Side-chain substitutions in a nanobody against a BrnT family toxin

The target, a bacterial BrnT family toxin: MQYHFEWDPVKAKTNLQKHGVSFEEAAEIFLDPLQLSMPDEHSELEERWITLGNTQAQQLRLVVHTFMTYHQDQVTIRIISARPATRHEQKHYEGSL

The starting nanobody: EVQLVESGGGVVQPGGSLRLSCAASGFTVSRHPLYWYRQAAGIERELIARISVIGVTYYVDSVKGRFTISRDNSENTMYLQMNSLRAEDTGLYYCAALRYRDGSFEGRRYWGQGTLVTVSS

In silico complex, binder last:
């Protein structure tokens, strides 16, 4: 599986200031084999997803993104926002193991 | 109604291969995490493989490199390709899917009935 990450640099900067999570760090969660994903119910114009996963530093993050699969082995992920997981979200992640 | 139906189990010699199928109805395999579990006699059911919504795979160490999880969205079916089978791979194999409640990561895991794999000479 080959991943390509993209994002709006202005949004990445605003997100870092607001939530303390860089989009470079956020991208790491997509390598977490135990990540959880669900459709974002608030997206009306494009299909967005919410993914909960651990970074390499074992920090659980919630990331709003799109994804597109090409040729069954290439995935392009556009990161829209990222934040630390809440305690409730952490409990759900741990319970899904 | 959500239903998962496994098939493809059977008897195979050590070193052999089997491909298990898990046909889904009542939900779309591409939108949910999917799992393979196995249960050997006298042992609790154990997770052996998982595929995420975006296609990230997980394998326990005992099957890594020998088993491959995949899905075919057009057939709404998940697969487990099992190669280099060993006697300790004998057991009942279950597929499962995690379905979330709307707007939350609270989910319910749905199970198939199981398909038996026997590895013996």

The site centers on target strands carrying Leu36, Ser37, Met38, Trp49 and Phe67, together with the loop from Pro33 to Gln35 and the helical residues His92 and Ser96. The binder's CDR1 reaches Glu47 and Trp49, its CDR2 covers the loop and nearby strands, and its CDR3 extends from Leu36 and Met38 to the helix.

Residues are numbered sequentially along each chain, with no antibody scheme. Each candidate is made from the best design so far, called the parent. All structures and binding outcomes here are computed, not measured.

1. Y100V puts valine in place of a CDR3 tyrosine that rests against the target's Leu36 and Met38. Is this candidate predicted to be a stronger binder than the parent? No, weaker. It cannot be placed reliably on the target, so its contacts are unknown. A short, branched side chain probably cannot cover the hydrophobic surface that the ring reaches.

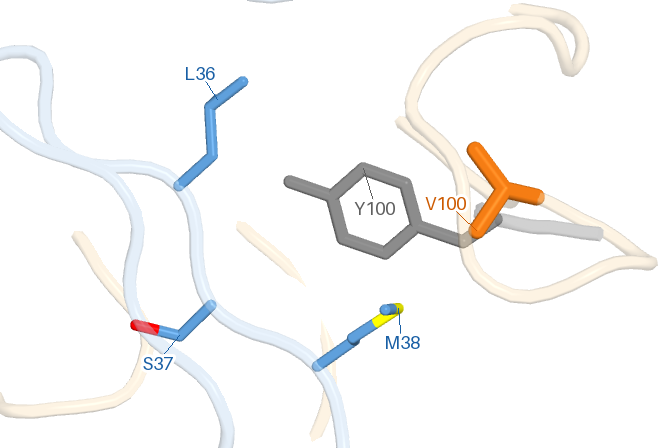
Y100V overlaid on the parent's pose near target Leu36, Ser37 and Met38, with the old side chain gray, the new one orange and target residues blue. Throughout, dashed lines are the polar contacts of just the one model drawn; the text follows the consensus of the predictions, so the two can differ.

2. R109L replaces a CDR3 arginine that hydrogen-bonds to the backbone of the target's Ser96. In what direction, if any, would it move binding? In neither; predicted binding stays about level, and the parent is retained. Leucine makes no lasting contact with the target, which suggests that the arginine's hydrogen bond contributes little on balance.

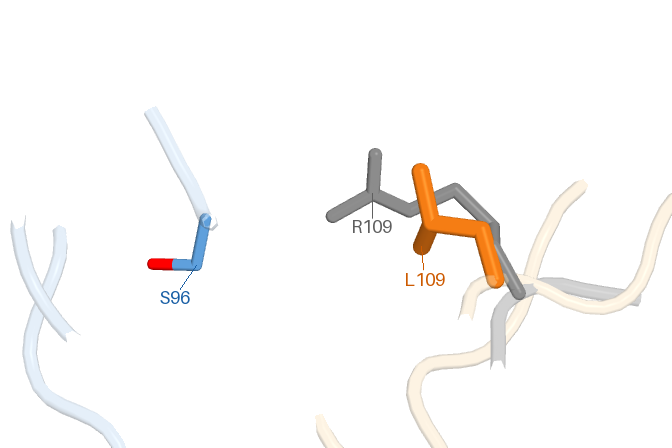
R109L beside target Ser96.

3. Y58L and Y100L turn two tyrosines into leucines, one in CDR2 against the target's Pro33 and Leu34, the other in CDR3 against its Leu36 and Met38. Does this candidate bind more tightly than the parent? No; binding is predicted to be weaker. No dependable binding geometry emerges. Leucine is hydrophobic but lacks a ring's flat face, a loss that could matter at either position or both.

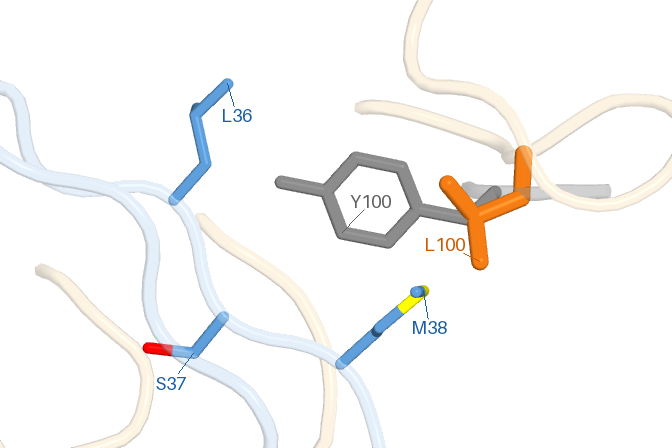
Y100L overlaid on the parent's pose, with target Leu36, Ser37 and Met38.

4. V53M lengthens a CDR2 valine nestled among the target's Ser37, Trp49 and Phe67. Is the V53M candidate expected to be a stronger binder than the parent? No, weaker. Its position on the target is uncertain. The space beside these aromatic residues may suit a compact side chain better than long, flexible methionine.

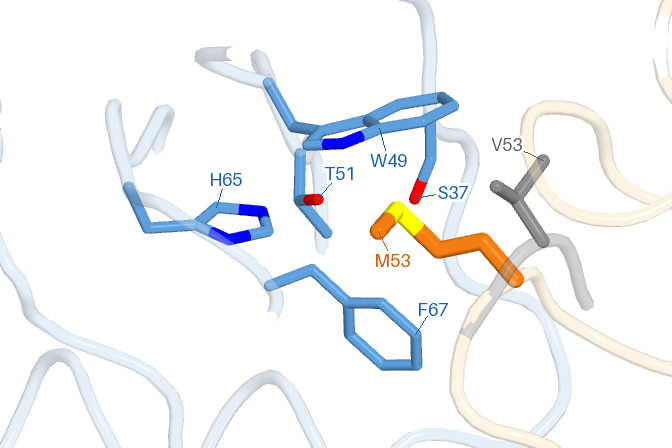
V53M among target Ser37, Trp49, Thr51, His65 and Phe67.

5. R109K exchanges the arginine bonded to the target's Ser96 backbone for lysine, keeping the positive charge. Which way, if at all, would it move predicted binding? Upward, and this candidate becomes the parent. Lys109 only grazes the target's Ser96 and Leu97, so the contacts do not explain the gain.

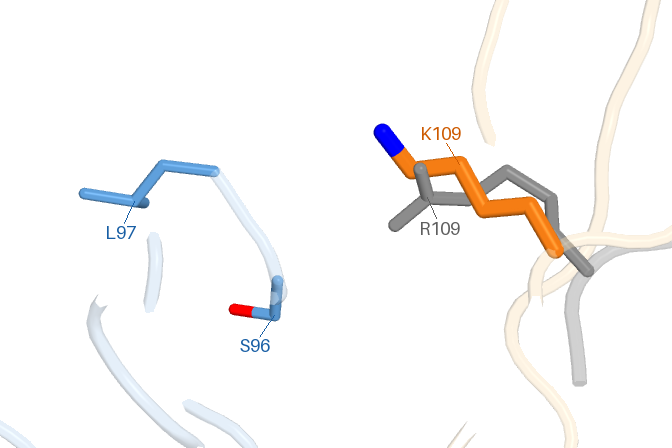
R109K near target Ser96 and Leu97.

6. E106P introduces proline where a CDR3 glutamate leans on the target's His92. Does this candidate bind more tightly than the parent? No; computed binding is far weaker. The complex has no trustworthy arrangement. Proline restricts the backbone and removes its amide hydrogen, so it may distort the loop that also presents the binder's Phe105.

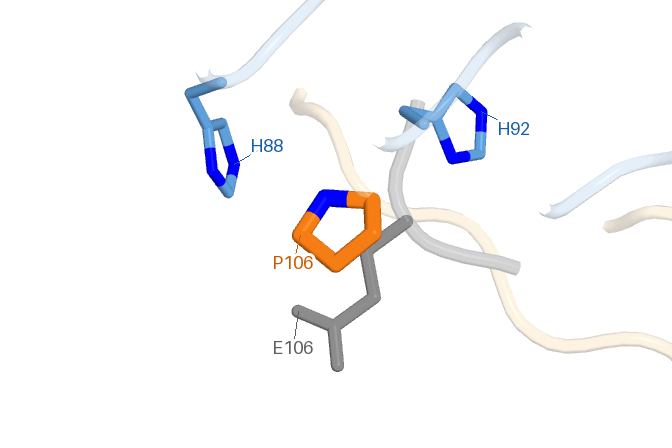
E106P with target His88 and His92.

7. Y58F removes the hydroxyl from the CDR2 ring lying against the target's Pro33 and Leu34. Is this candidate a stronger binder than the parent? No, it is predicted to be about equivalent, and Tyr58 stays. Phenylalanine meets the same residues, suggesting that the ring makes this contact and the hydroxyl is dispensable.

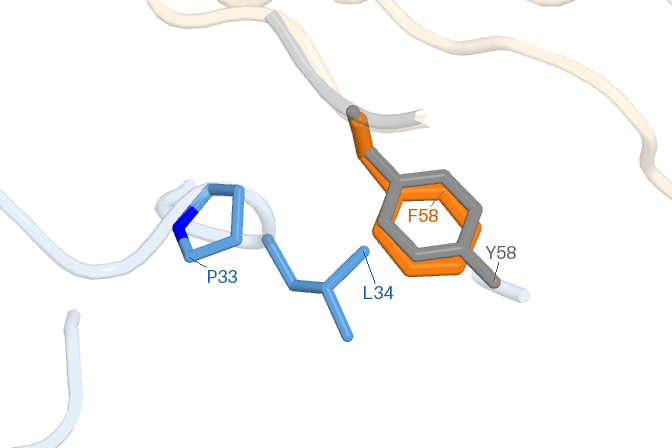
Y58F beside target Pro33 and Leu34.

8. V56I adds a carbon to a CDR2 valine that touches the target's Pro33 and Gln35. In what direction, if any, would it move binding? Modelled binding essentially stays put, so valine is kept. Isoleucine still meets Pro33 but contacts the target's Tyr3 in place of Gln35, apparently an even trade.

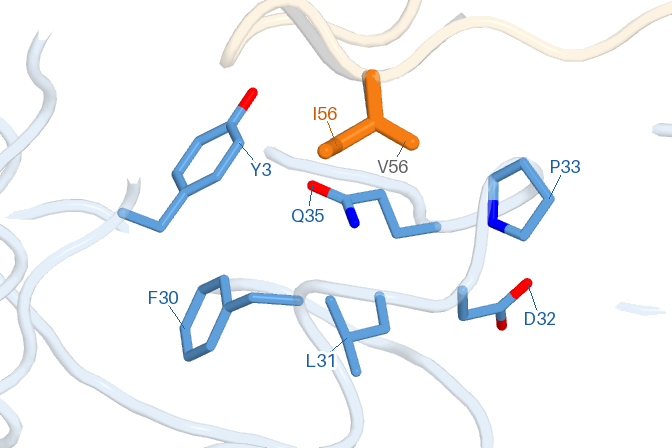
V56I with target Tyr3, Phe30, Pro33 and Gln35.

9. S52R and F105V alter two loops. In CDR2, Ser52 touches and hydrogen-bonds to the target's Gln35; in CDR3, Phe105 sits among the target's Leu36, Ser37, Met38, Ile50, Leu52 and His92. Does this candidate bind more tightly than the parent? No; predicted binding is much weaker, with no reliable placement. Valine could leave a largely hydrophobic pocket underfilled, and arginine could crowd the serine's site, but the effects cannot be separated.

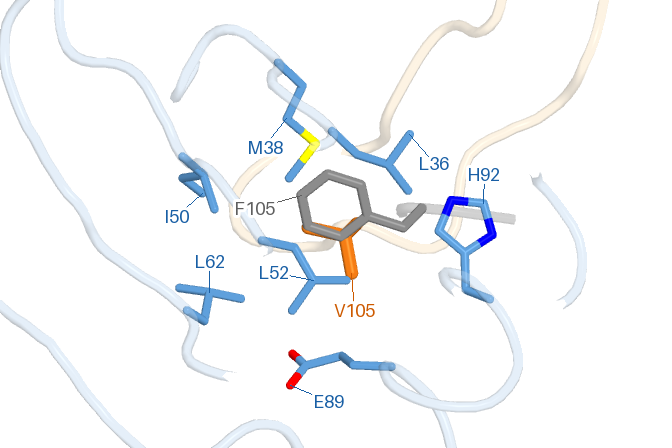
F105V among target Leu36, Met38, Ile50, Leu52 and His92.

10. E106V and K109N remove two CDR3 charges, the glutamate against the target's His92 and the lysine that brushes its Ser96 and Leu97. Is this candidate predicted to be a stronger binder than the parent? No, far weaker. How it would dock is unclear. Together with E106P, this hints that Glu106 matters, although the asparagine may share responsibility.

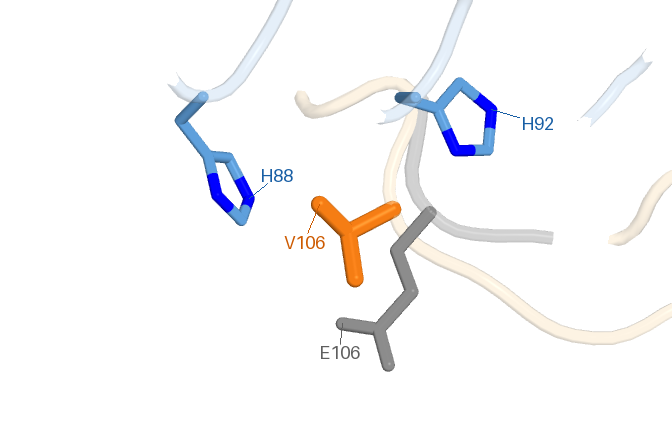
E106V near target His88 and His92.

11. V56Y brings a large aromatic ring to the CDR2 position next to the target's Pro33 and Gln35. Which way, if at all, would it move computed binding? Sharply downward. No convincing complex is obtained. Since isoleucine is tolerated here, the likely difficulty is that a rigid ring needs more room than the target's loop allows.

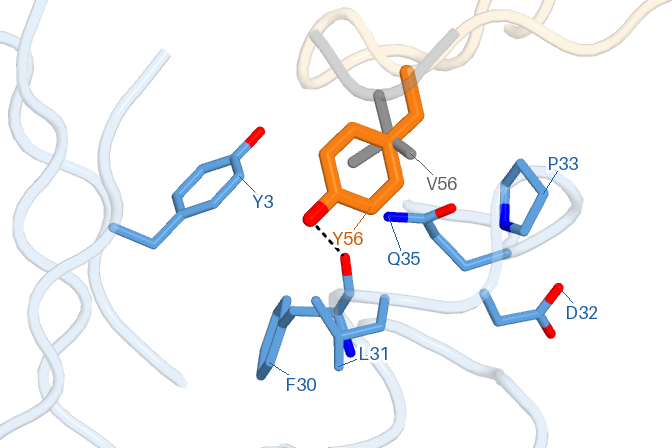
V56Y with target Tyr3, Phe30, Pro33 and Gln35.

12. Y100F takes the hydroxyl off CDR3's Tyr100, which in the current parent contacts the target's Met38. Does this candidate bind more tightly than the parent? Yes, it is predicted to bind far more tightly, and it becomes the parent, carrying R109K with it. Phe100 lies against the target's Leu36. Given the result with valine, this patch seems to favor a ring, and one without a hydroxyl may avoid the cost of drawing a polar group out of water.

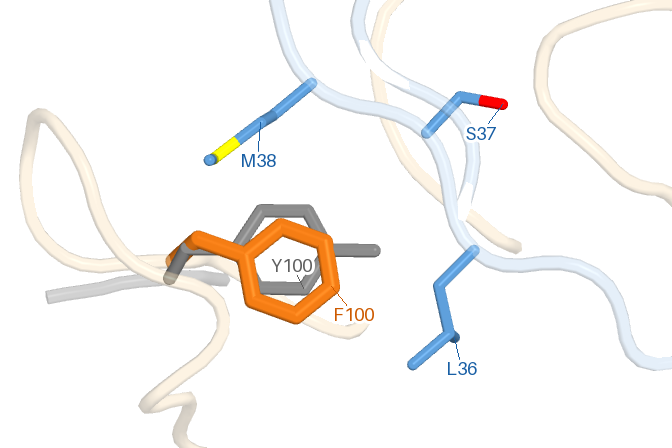
Y100F beside target Leu36, Ser37 and Met38.

13. R31S and V53P both affect contacts with the target's Trp49. Arg31 in CDR1 lies along it and forms a salt bridge with the target's Glu47, while Val53 also touches the target's Ser37 and Phe67. Is this candidate expected to be a stronger binder than the parent? No, much weaker. Ser31 meets only the target's Pro39, and Pro53 keeps Ser37 and Trp49 but loses Phe67, though the binder's Ile54 now reaches Trp49. The missing salt bridge, the poorer packing or both could be responsible.

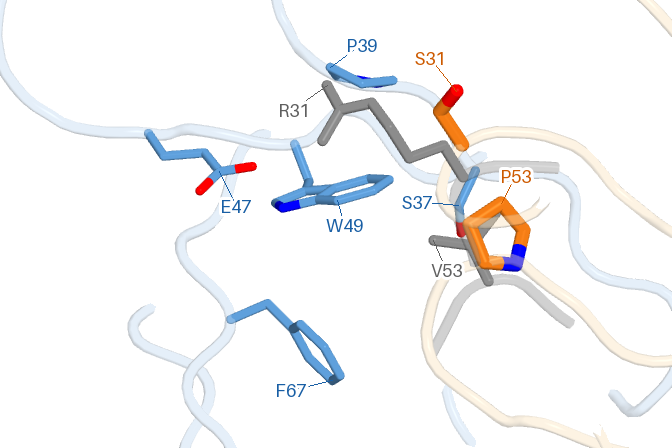
V53P and R31S with target Ser37, Pro39, Glu47, Trp49 and Phe67.

14. S52E and V56F enlarge two CDR2 residues that touch the target's Gln35, with Val56 also meeting its Pro33. In what direction, if any, would they move predicted binding? Steeply downward. The candidate finds no well-defined position. Phenylalanine may crowd the site as tyrosine seems to, and glutamate may force a charge into a tight space, but neither is tested alone.

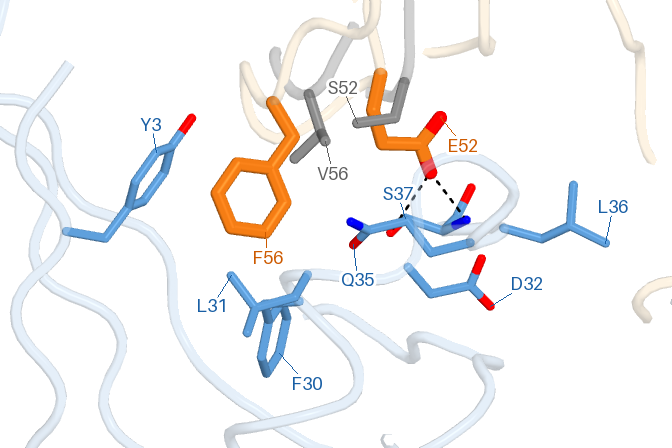
V56F and S52E near target Tyr3, Phe30, Gln35 and Ser37.

15. S104L makes a small, polar CDR3 residue larger and hydrophobic where it skims the target's Met38. Does this candidate bind more tightly than the parent? No; modelled binding is far weaker. Leucine's contact with Met38 is just as marginal, and the backbone of the binder's Phe105 gains a hydrogen bond to the target's His92. These contacts do not account for the drop; serine may help the loop hold its shape.

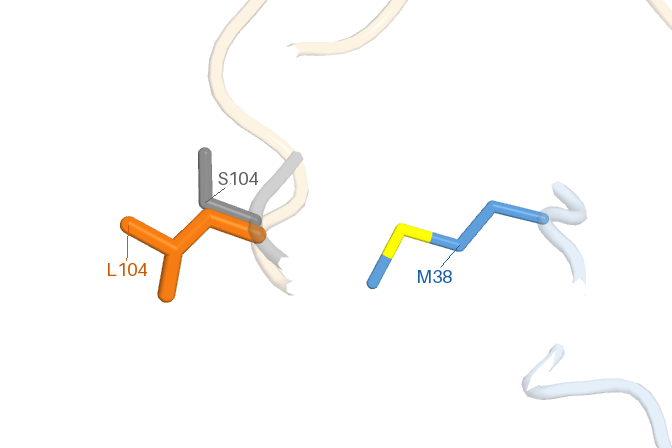
S104L beside target Met38.

16. R31M replaces the CDR1 arginine that pairs with the target's Glu47 and rests on its Trp49, while F100V shrinks the CDR3 residue against its Leu36. Is this candidate predicted to be a stronger binder than the parent? No, far weaker. Its contacts cannot be assigned with confidence. Methionine cannot form a salt bridge, and valine at position 100 is already unfavorable alone, so both may contribute.

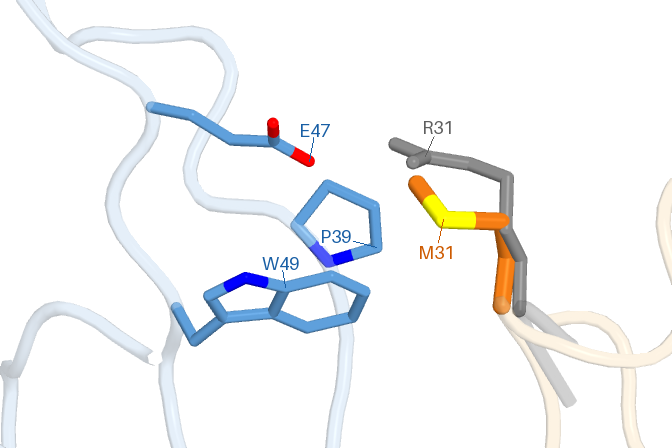
R31M with target Pro39, Glu47 and Trp49.

17. L98S substitutes serine for a CDR3 leucine in contact with the target's Ser96. Which way, if at all, would it move computed binding? Far downward. Ser98 has no persistent target contact, and the binder's Tyr35 loses its hydrogen bond to the Ser96 backbone, although the backbone of its Ile54 gains one to the target's Tyr3. Leucine's bulk probably supports neighboring binder residues as well as touching the helix.

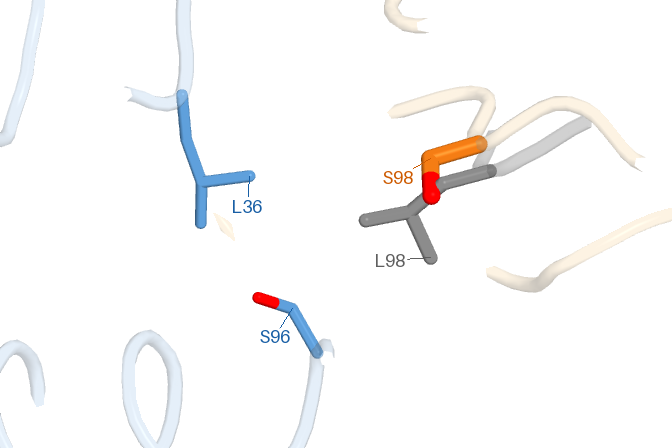
L98S near target Leu36 and Ser96.

18. Y35N and V56N introduce two asparagines. Tyr35 in CDR1 hydrogen-bonds to the target's Ser96 backbone, and Val56 in CDR2 touches the target's Pro33 and Gln35. Does this candidate bind more tightly than the parent? Yes, predicted binding is tighter, and both substitutions are kept. Asn35 makes no stable target contact, while Asn56 hydrogen-bonds to the target's Tyr3 and Phe30 backbone. Elsewhere, binder Pro33 meets target Leu36, binder Tyr37 bonds to the Ser96 backbone, and binder Leu47 meets target Leu97. The binder's Arg50 gives up its bonds to the target backbone at Pro33 and Gln35, and Lys109 loses one it makes to Ser96 in the parent. The new polar contacts or this broader resettling may explain the gain, so neither substitution earns the credit alone.

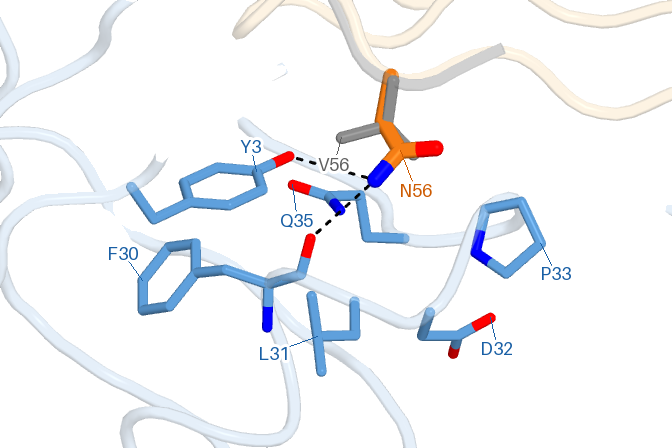
V56N with target Tyr3, Phe30, Pro33 and Gln35.

The best design overall carries Y35N, V56N, Y100F and R109K. It is predicted to bind far better than the starting nanobody, and its interface is modelled with confidence.

Its sequence: EVQLVESGGGVVQPGGSLRLSCAASGFTVSRHPLNWYRQAAGIERELIARISVIGNTYYVDSVKGRFTISRDNSENTMYLQMNSLRAEDTGLYYCAALRFRDGSFEGRKYWGQGTLVTVSS

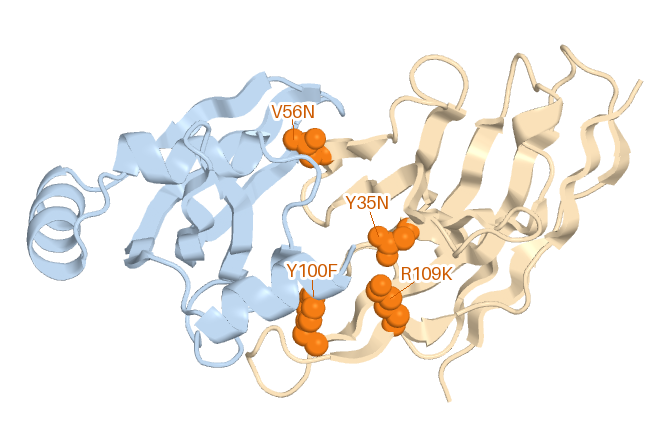
The whole final complex, with the target pale blue, the binder pale orange and side chains that differ from the start shown as orange spheres.

Against this target, the predictions favor aromatic CDR3 residues over the hydrophobic strands: Phe100 on the target's Leu36 and Met38, and Phe105 reaching on toward its Ile50, Leu52 and His92. Around the target's Trp49, they favor a compact Val53 and an Arg31 that can pair with Glu47, although Arg31 and Phe105 are only ever changed alongside another residue. Along the target's Pro33 to Gln35 loop, the preferred binder has a small Ser52, either tyrosine or phenylalanine at 58, and a modestly sized residue at 56, best as asparagine together with Asn35. Near the target's Ser96, the predictions favor Leu98 and Lys109, with the binder's Tyr37 and Arg50 supplying hydrogen bonds.

They disfavor losing the ring at binder position 100, adding one at 56, lengthening 53 to methionine or shrinking 98 to serine. They also argue against leucine at 104 and proline at 106, where the original serine and glutamate appear to matter more than their limited target contacts suggest.